The target was a bacterial thioredoxin family protein, or possibly one domain of it. Its site consisted of a largely hydrophobic patch, formed by a helix and the following loop, bordered by polar side chains and exposed backbone.

Target sequence: MKIQILGTGCLKCQKLAEAADTAAKELQLDYELEKITDINQIVALGAMLTPALAVDGEIKVMGKVPAVDELKSILQQ

The starting design was an 82-residue minibinder: SRRERERRIREAIDIVRRAARRLRRYGDPEYEAEIRVLEELLRLLDVEGDPEGAKRYAERMKRLPFPAIQLPILLVIQVVSQ

Predicted complex (target, then binder):
């Protein structure tokens, strides 16, 4: 599973990455976490707001930082 | 080319419009200022046909704490600067 954090490196981007890492670890997932900061790559993945989270190239969240429990539900879809 | 730039501007308009619609759908008053910025970008780009004015406005808004819309802001700057 590849978890992609899309954003320009702001504080909310760091918070999303931390929350996603926590959620994935609590679920004991086999994952890689990648941060993508290039705006052309972010747009190509379909994001319109930052921070965004994608799982294997599919946008799951954009423009907000969900709670860890919500992220667990998102990662199990 | 000029045709390519015009195409990128139209794509930027679409992205800005969809970003505004997404924030409105969230319904959170925290985003009201961000929505107004996106709507002004749309007005300058799509209604006024003034990409240089949109770039100037985006440059000013880039410096303000609008984390959710940094992508649309930077995209407008990038596309108009080409």

All structures and binding effects described here were computed, not measured.

At the start, binder helix 1 lay against target Val43, Met48 and Leu49, while helix 4 covered the area around target Ile39. Helix 2 and the loop before helix 4 supplied polar contacts. Each candidate was built on the current lead, and its mutations were dropped unless it did better.

I15H+A19V+L23I pushed predicted binding sharply downward from the starting design. Binder Ile15, Ala19 and Leu23 had together covered target Val43, Met48 and Leu49, and the candidate could not be placed reliably. A polar histidine and reshaped neighbours may have spoiled this hydrophobic fit, though no single mutation could be blamed.

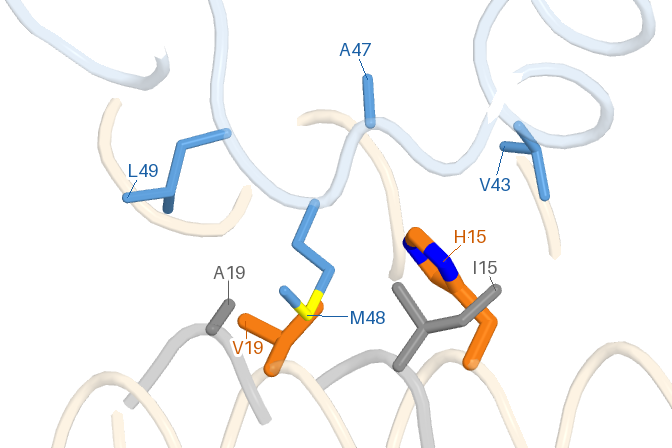
I15H and A19V, with old side chains in gray, new ones in orange, and target Val43, Met48 and Leu49 in blue. Each close-up shows one of several predicted models, with close polar atoms joined by dashes; the text follows the consensus of the predictions, so the two can differ.

R22V was a large predicted improvement and became the current lead. Binder Val22 rested against target Leu49, as the arginine had, and binder Pro72 gained contact with target Met48. A compact nonpolar side chain probably suited the leucine better than a long, charged one, and may have let the binder settle closer.

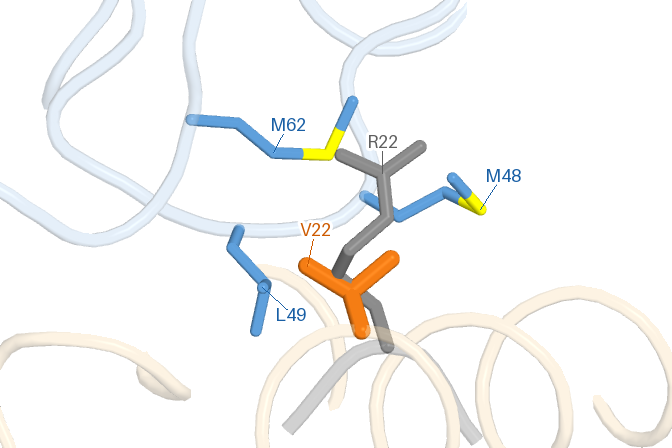
R22V beside target Met48, Leu49 and Met62.

E4R+E6R+Y26E greatly destabilized the modelled complex, leaving no dependable arrangement. Binder Glu4 and Glu6 had made no lasting target contact, whereas Tyr26 had hydrogen-bonded to the backbone of target Met62 and leaned on target Lys64. Losing the tyrosine was the most direct explanation, but the charge reversals could have contributed.

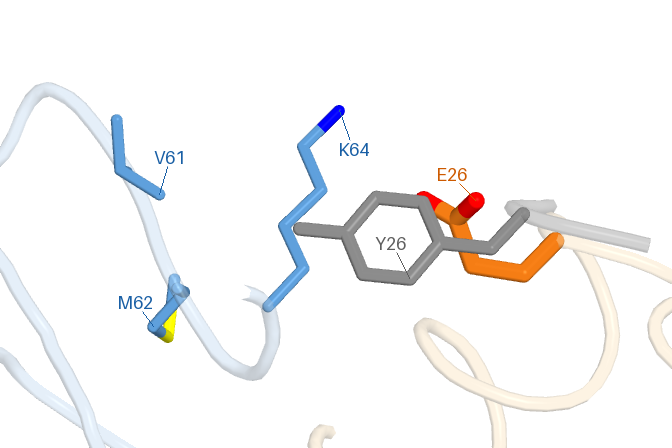
Y26E near target Val61, Met62 and Lys64.

Following E30D+L74E, the binder was expected to bind much less tightly. Binder Glu30 had formed a salt bridge with target Lys12, which the shorter aspartate did not keep. Binder Glu74 still met target Ile39, but put a charge where leucine had offered a hydrophobic partner. Binder Pro72 also left target Met48, and binder Gln78 lost its hydrogen bond to target Asn40.

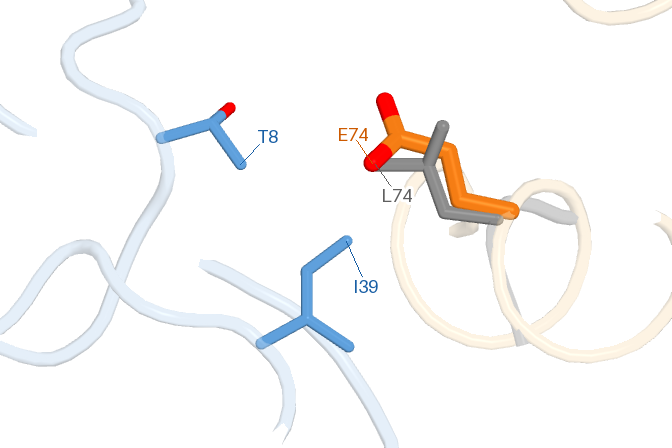
L74E next to target Thr8 and Ile39.

After L23F+E30S, the computed complex was far less stable, and its geometry was uncertain. Serine could not reproduce the salt bridge from binder Glu30 to target Lys12, and phenylalanine may have been too bulky where binder Leu23 had met target Leu49.

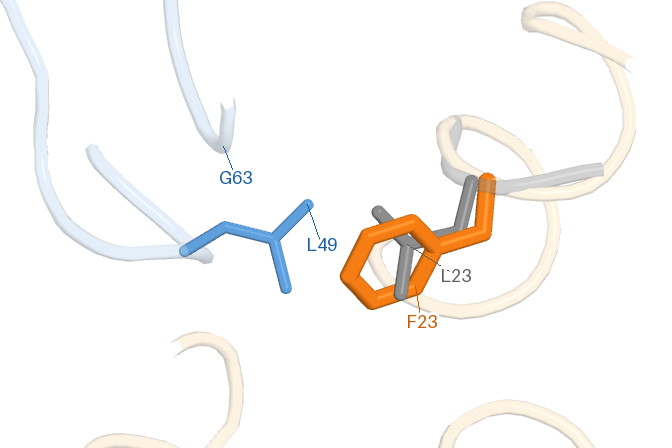
L23F with target Leu49 and Gly63.

The V22Y+L71N candidate was predicted to bind far worse, with no clear binding mode. Binder Leu71 had nestled among target Ile39, Ile42, Val43, Ala47, Met48 and Thr50, where burying a polar amide would probably be costly. The tyrosine also replaced the compact valine against target Leu49, so the cause remained ambiguous.

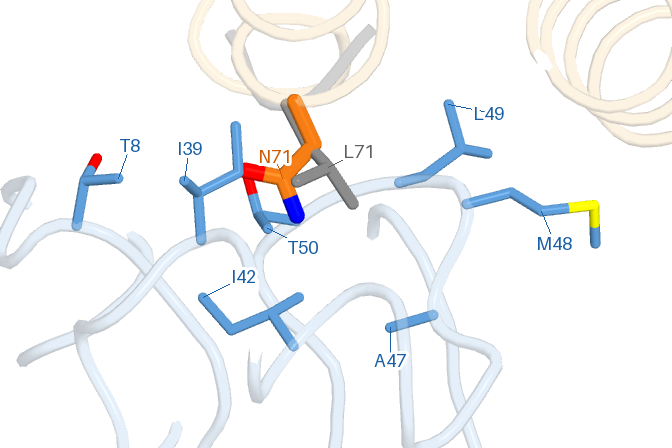
L71N among target Ile39, Ile42, Met48 and Thr50.

I15Y+P67S moved predicted binding downward. Binder Tyr15 kept the isoleucine's contacts and added a hydrogen bond to the backbone of target Ala47, while binder Gln70 gained one to target Thr8. Binder Ser67 preserved the backbone bond to target Thr50 but lost the proline's contact with target Lys12. Binder Ala19 and Pro72 also left target Met48, and binder Leu71 left target Val43, suggesting that the new hydrogen bonds did not repay the lost packing.

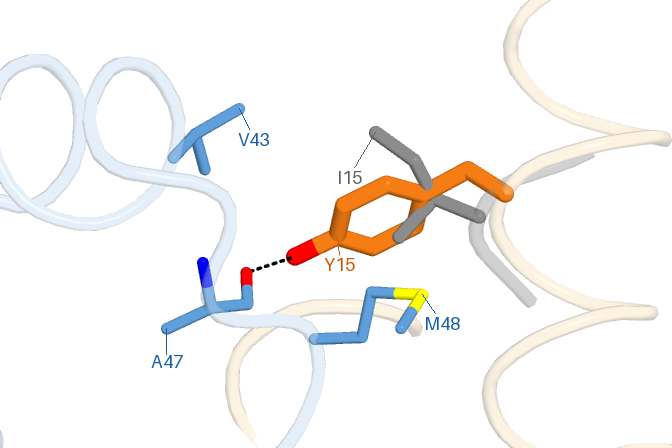
I15Y beside target Val43, Ala47 and Met48.

R18W+Y26M was a large computed regression from the current lead and gave no trustworthy placement. Methionine lacked the hydroxyl that binder Tyr26 had offered the backbone of target Met62. A rigid tryptophan may also have fitted poorly where flexible binder Arg18 had lain along target Met48.

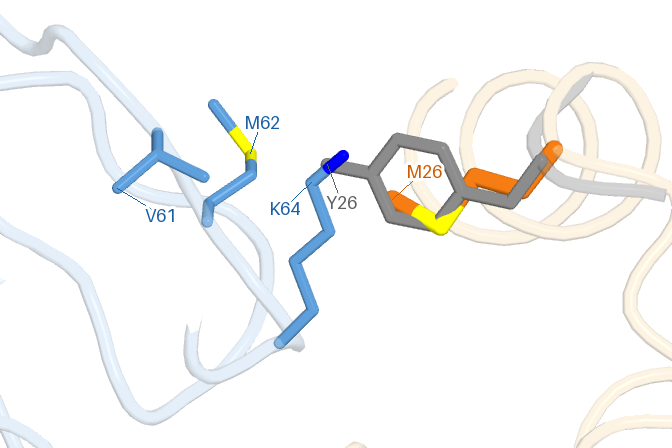
Y26M, overlaid on the earlier design's pose, near target Met62 and Lys64.

Y31D strongly destabilized the predicted complex, which no longer had a reliable structure. Binder Tyr31 had hydrogen-bonded to the backbone of target Gly63. Aspartate was probably too short to reach, and it exchanged an aromatic ring for a charge. Because the mutation came alone, the loss could be assigned to this position.

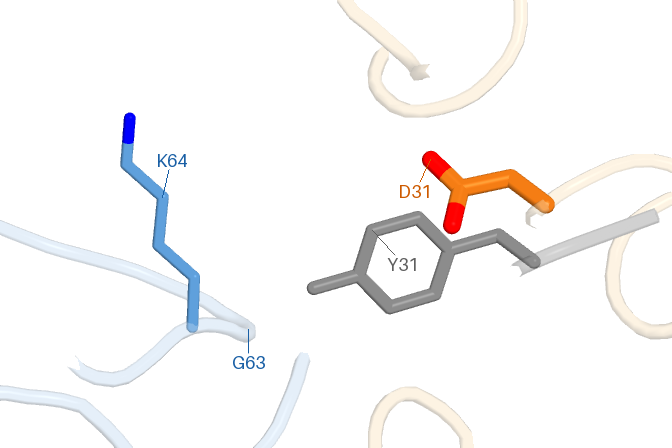
Y31D near target Gly63 and Lys64.

With A19F+L74F+Q78L, the binder was expected to hold the target much less tightly, and no convincing complex emerged. Small binder Ala19 had sat against target Met48 and Leu49, perhaps leaving no room for a ring. Binder Leu74 and Gln78 had both touched target Ile39, and leucine could not replace the glutamine's hydrogen bond to target Asn40.

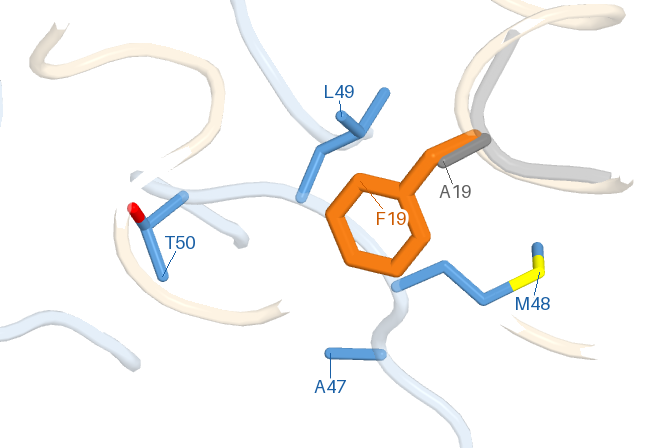
A19F, superimposed on the earlier design's pose, with target Met48 and Leu49.

Following Q70E+L71F+L74Y, the modelled complex was much less stable. Binder Glu70 gained a hydrogen bond to target Thr8, and binder Tyr74 stayed on target Ile39, but binder Phe71 lacked the leucine's contacts with target Ile42, Ala47 and Thr50. The links from binder Ala19 to target Met48 and from binder Gln78 to target Asn40 also disappeared. The larger rings may have prevented close seating.

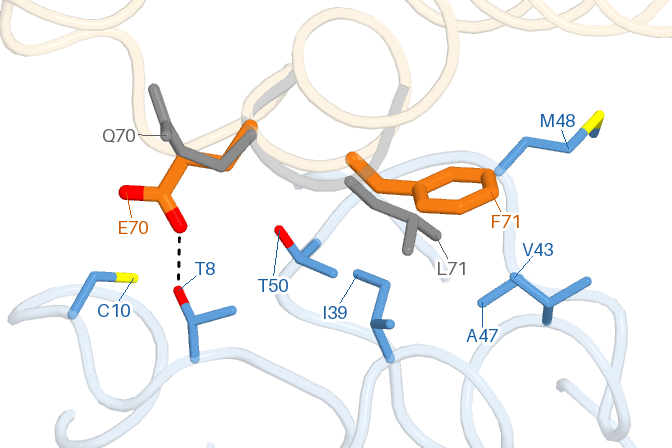
L71F and Q70E with target Thr8, Ile39, Val43 and Met48.

The Y26N+P67G+A68H candidate was computed to bind far worse. Binder His68 kept the backbone bond to target Thr50 and added hydrogen bonds to target Lys12 and Gly63. However, binder Asn26 lost the tyrosine's hold on target Met62 and Lys64, and binder Gly67 only grazed the surface where proline had packed and hydrogen-bonded. Those losses, perhaps with a floppier loop, apparently outweighed the gains.

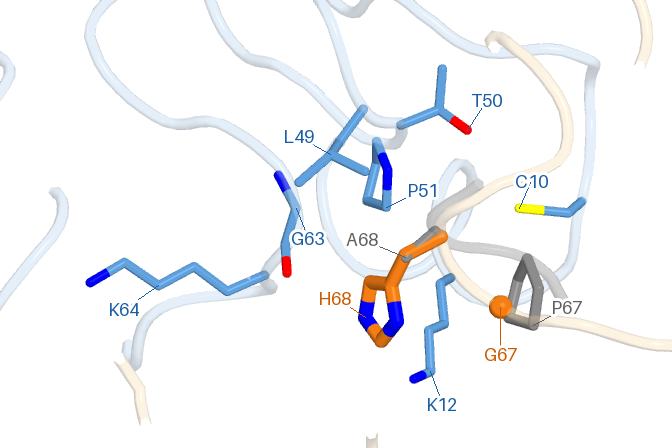
A68H and P67G near target Lys12, Thr50 and Gly63.

L23N+Y26F+E30K drove predicted binding steeply downward and left the binder's position unresolved. Each mutation removed a chemical match: asparagine brought polarity to target Leu49, phenylalanine had no hydroxyl for the backbone of target Met62, and lysine faced target Lys12 with a like charge. Their effects could not be separated.

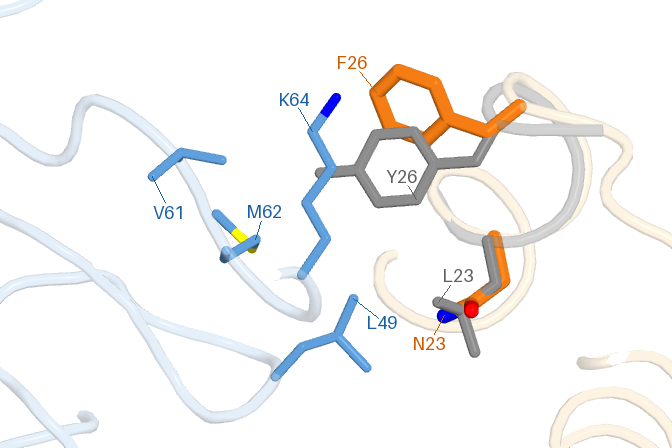
Y26F and L23N, laid onto the earlier design's pose, with target Leu49, Met62 and Lys64.

I69V+P72Q+L74A was a major predicted step back from the current lead, without a credible bound structure. Binder Ile69 had only brushed target Leu49, whereas binder Pro72 and Leu74 had contacted target Met48 and Ile39, respectively. Alanine probably gave up useful packing, and glutamine may have fitted poorly beside the methionine.

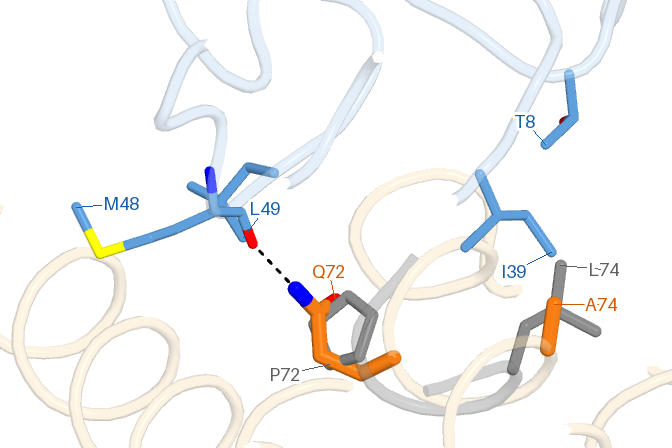
P72Q and L74A beside target Ile39 and Met48.

Y31T+Q70W+L74F markedly destabilized the computed complex. Binder Trp70 gained packing against target Thr8 and Ile39, and binder Phe74 remained on that isoleucine, but binder Thr31 lost the bond to target Gly63. Binder Ala19, Leu71 and Gln78 also lost their respective links to target Met48, Ile42 and Asn40, suggesting a wider disturbance of the fit.

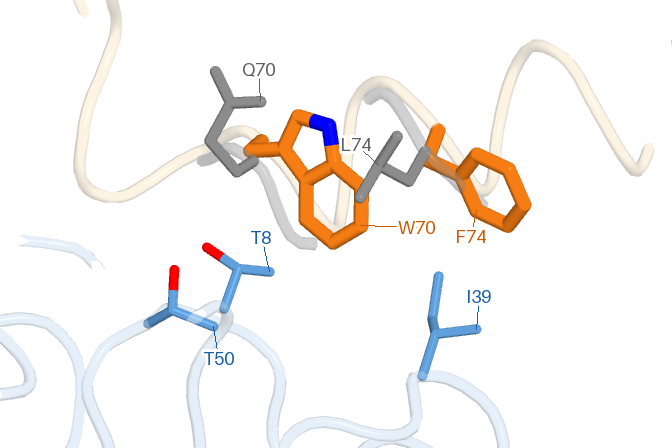
Q70W and L74F with target Thr8, Ile39 and Thr50.

Following I15L+P72N, the binder was predicted to bind more tightly, and both mutations joined R22V in the current lead. Binder Leu15 retained contact with target Val43 and Met48. Binder Asn72 exchanged the proline's packing against that methionine for a hydrogen bond to its backbone, and binder Leu74 picked up target Thr8. Adding a polar bond while keeping hydrophobic coverage plausibly helped, although neither mutation was tested alone.

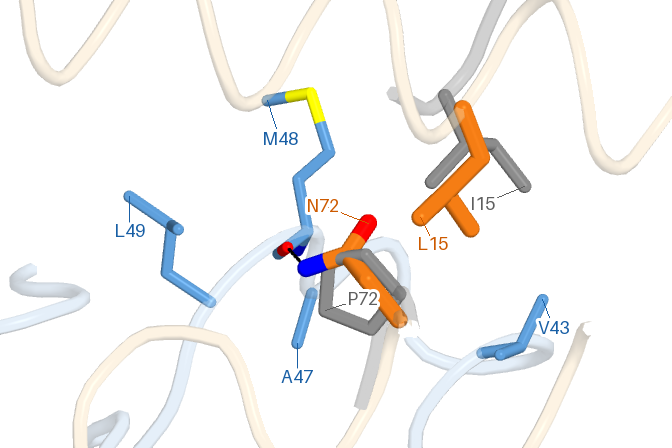
I15L and P72N near target Val43 and Met48.

After A12L+V16I+R21E, the modelled complex was more stable, and this candidate became the current lead. None of these binder positions touched the target consistently before or after, so direct contacts did not explain the gain. Binder Leu75 newly reached target Ile39 and Val43, possibly because the binder's helices packed together differently.

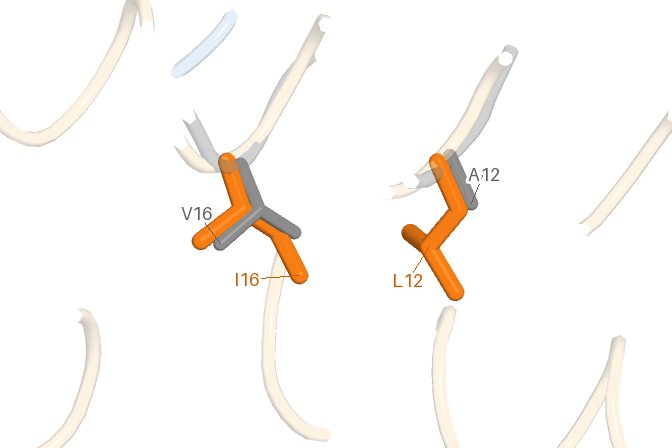
A12L and V16I, with no target residue near enough to be drawn.

The A68Q+L71N candidate was predicted to bind far worse. Binder Gln68 kept the backbone bond to target Thr50 and reached target Gly63. Binder Asn71 hydrogen-bonded to the backbone of target Ile39 but lost the leucine's contacts with target Val43 and Met48. Gains elsewhere, including a bond from binder Gln70 to target Thr8, apparently could not offset uncovering the hydrophobic centre.

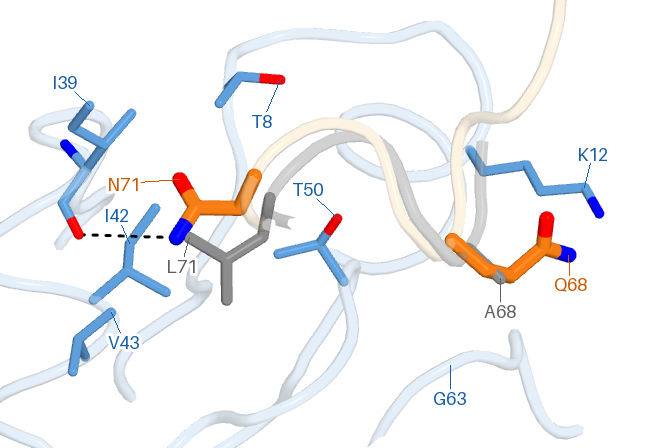
L71N and A68Q among target Ile39, Ile42, Thr50 and Gly63.

The best design overall carried A12L+I15L+V16I+R21E+R22V+P72N. It was predicted to bind far better than the start, with a confidently modelled interface.

Final sequence: SRRERERRIRELIDLIRRAAEVLRRYGDPEYEAEIRVLEELLRLLDVEGDPEGAKRYAERMKRLPFPAIQLNILLVIQVVSQ

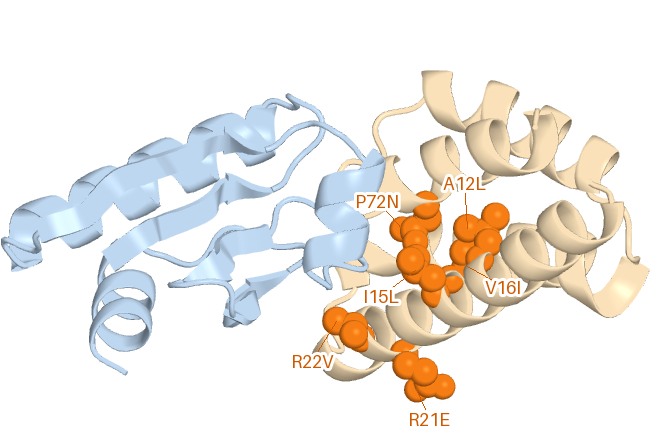
The whole final complex, with the target pale blue, the binder pale orange and side chains changed from the start as orange spheres.

The predictions favored compact aliphatic side chains over the target's hydrophobic patch. Binder Leu15, Ala19, Val22 and Leu23 covered target Val43, Met48 and Leu49, while binder Leu71, Leu74 and Leu75 gathered around target Ile39. Valine in place of arginine at binder position 22 was the only gain traced to one mutation. Binder Leu12, Ile16 and Glu21 helped as a group, apparently indirectly.

Around that patch, the predictions favored polar groups with the reach to meet specific partners. Binder Tyr26, Tyr31 and Asn72 bonded to the target backbone at Met62, Gly63 and Met48, with Tyr31 supported by an isolated test. Binder Glu30 paired with target Lys12, binder Gln78 with target Asn40, and the backbone of binder Pro67 and Ala68 with target Thr50.

Candidates fared poorly when they put polar groups or bulky rings at the aliphatic contact positions, replaced either interface tyrosine, or broke the salt bridge, although most of that evidence came from combined mutations. Extra hydrogen bonds did not rescue predicted binding when the central hydrophobic packing was eroded.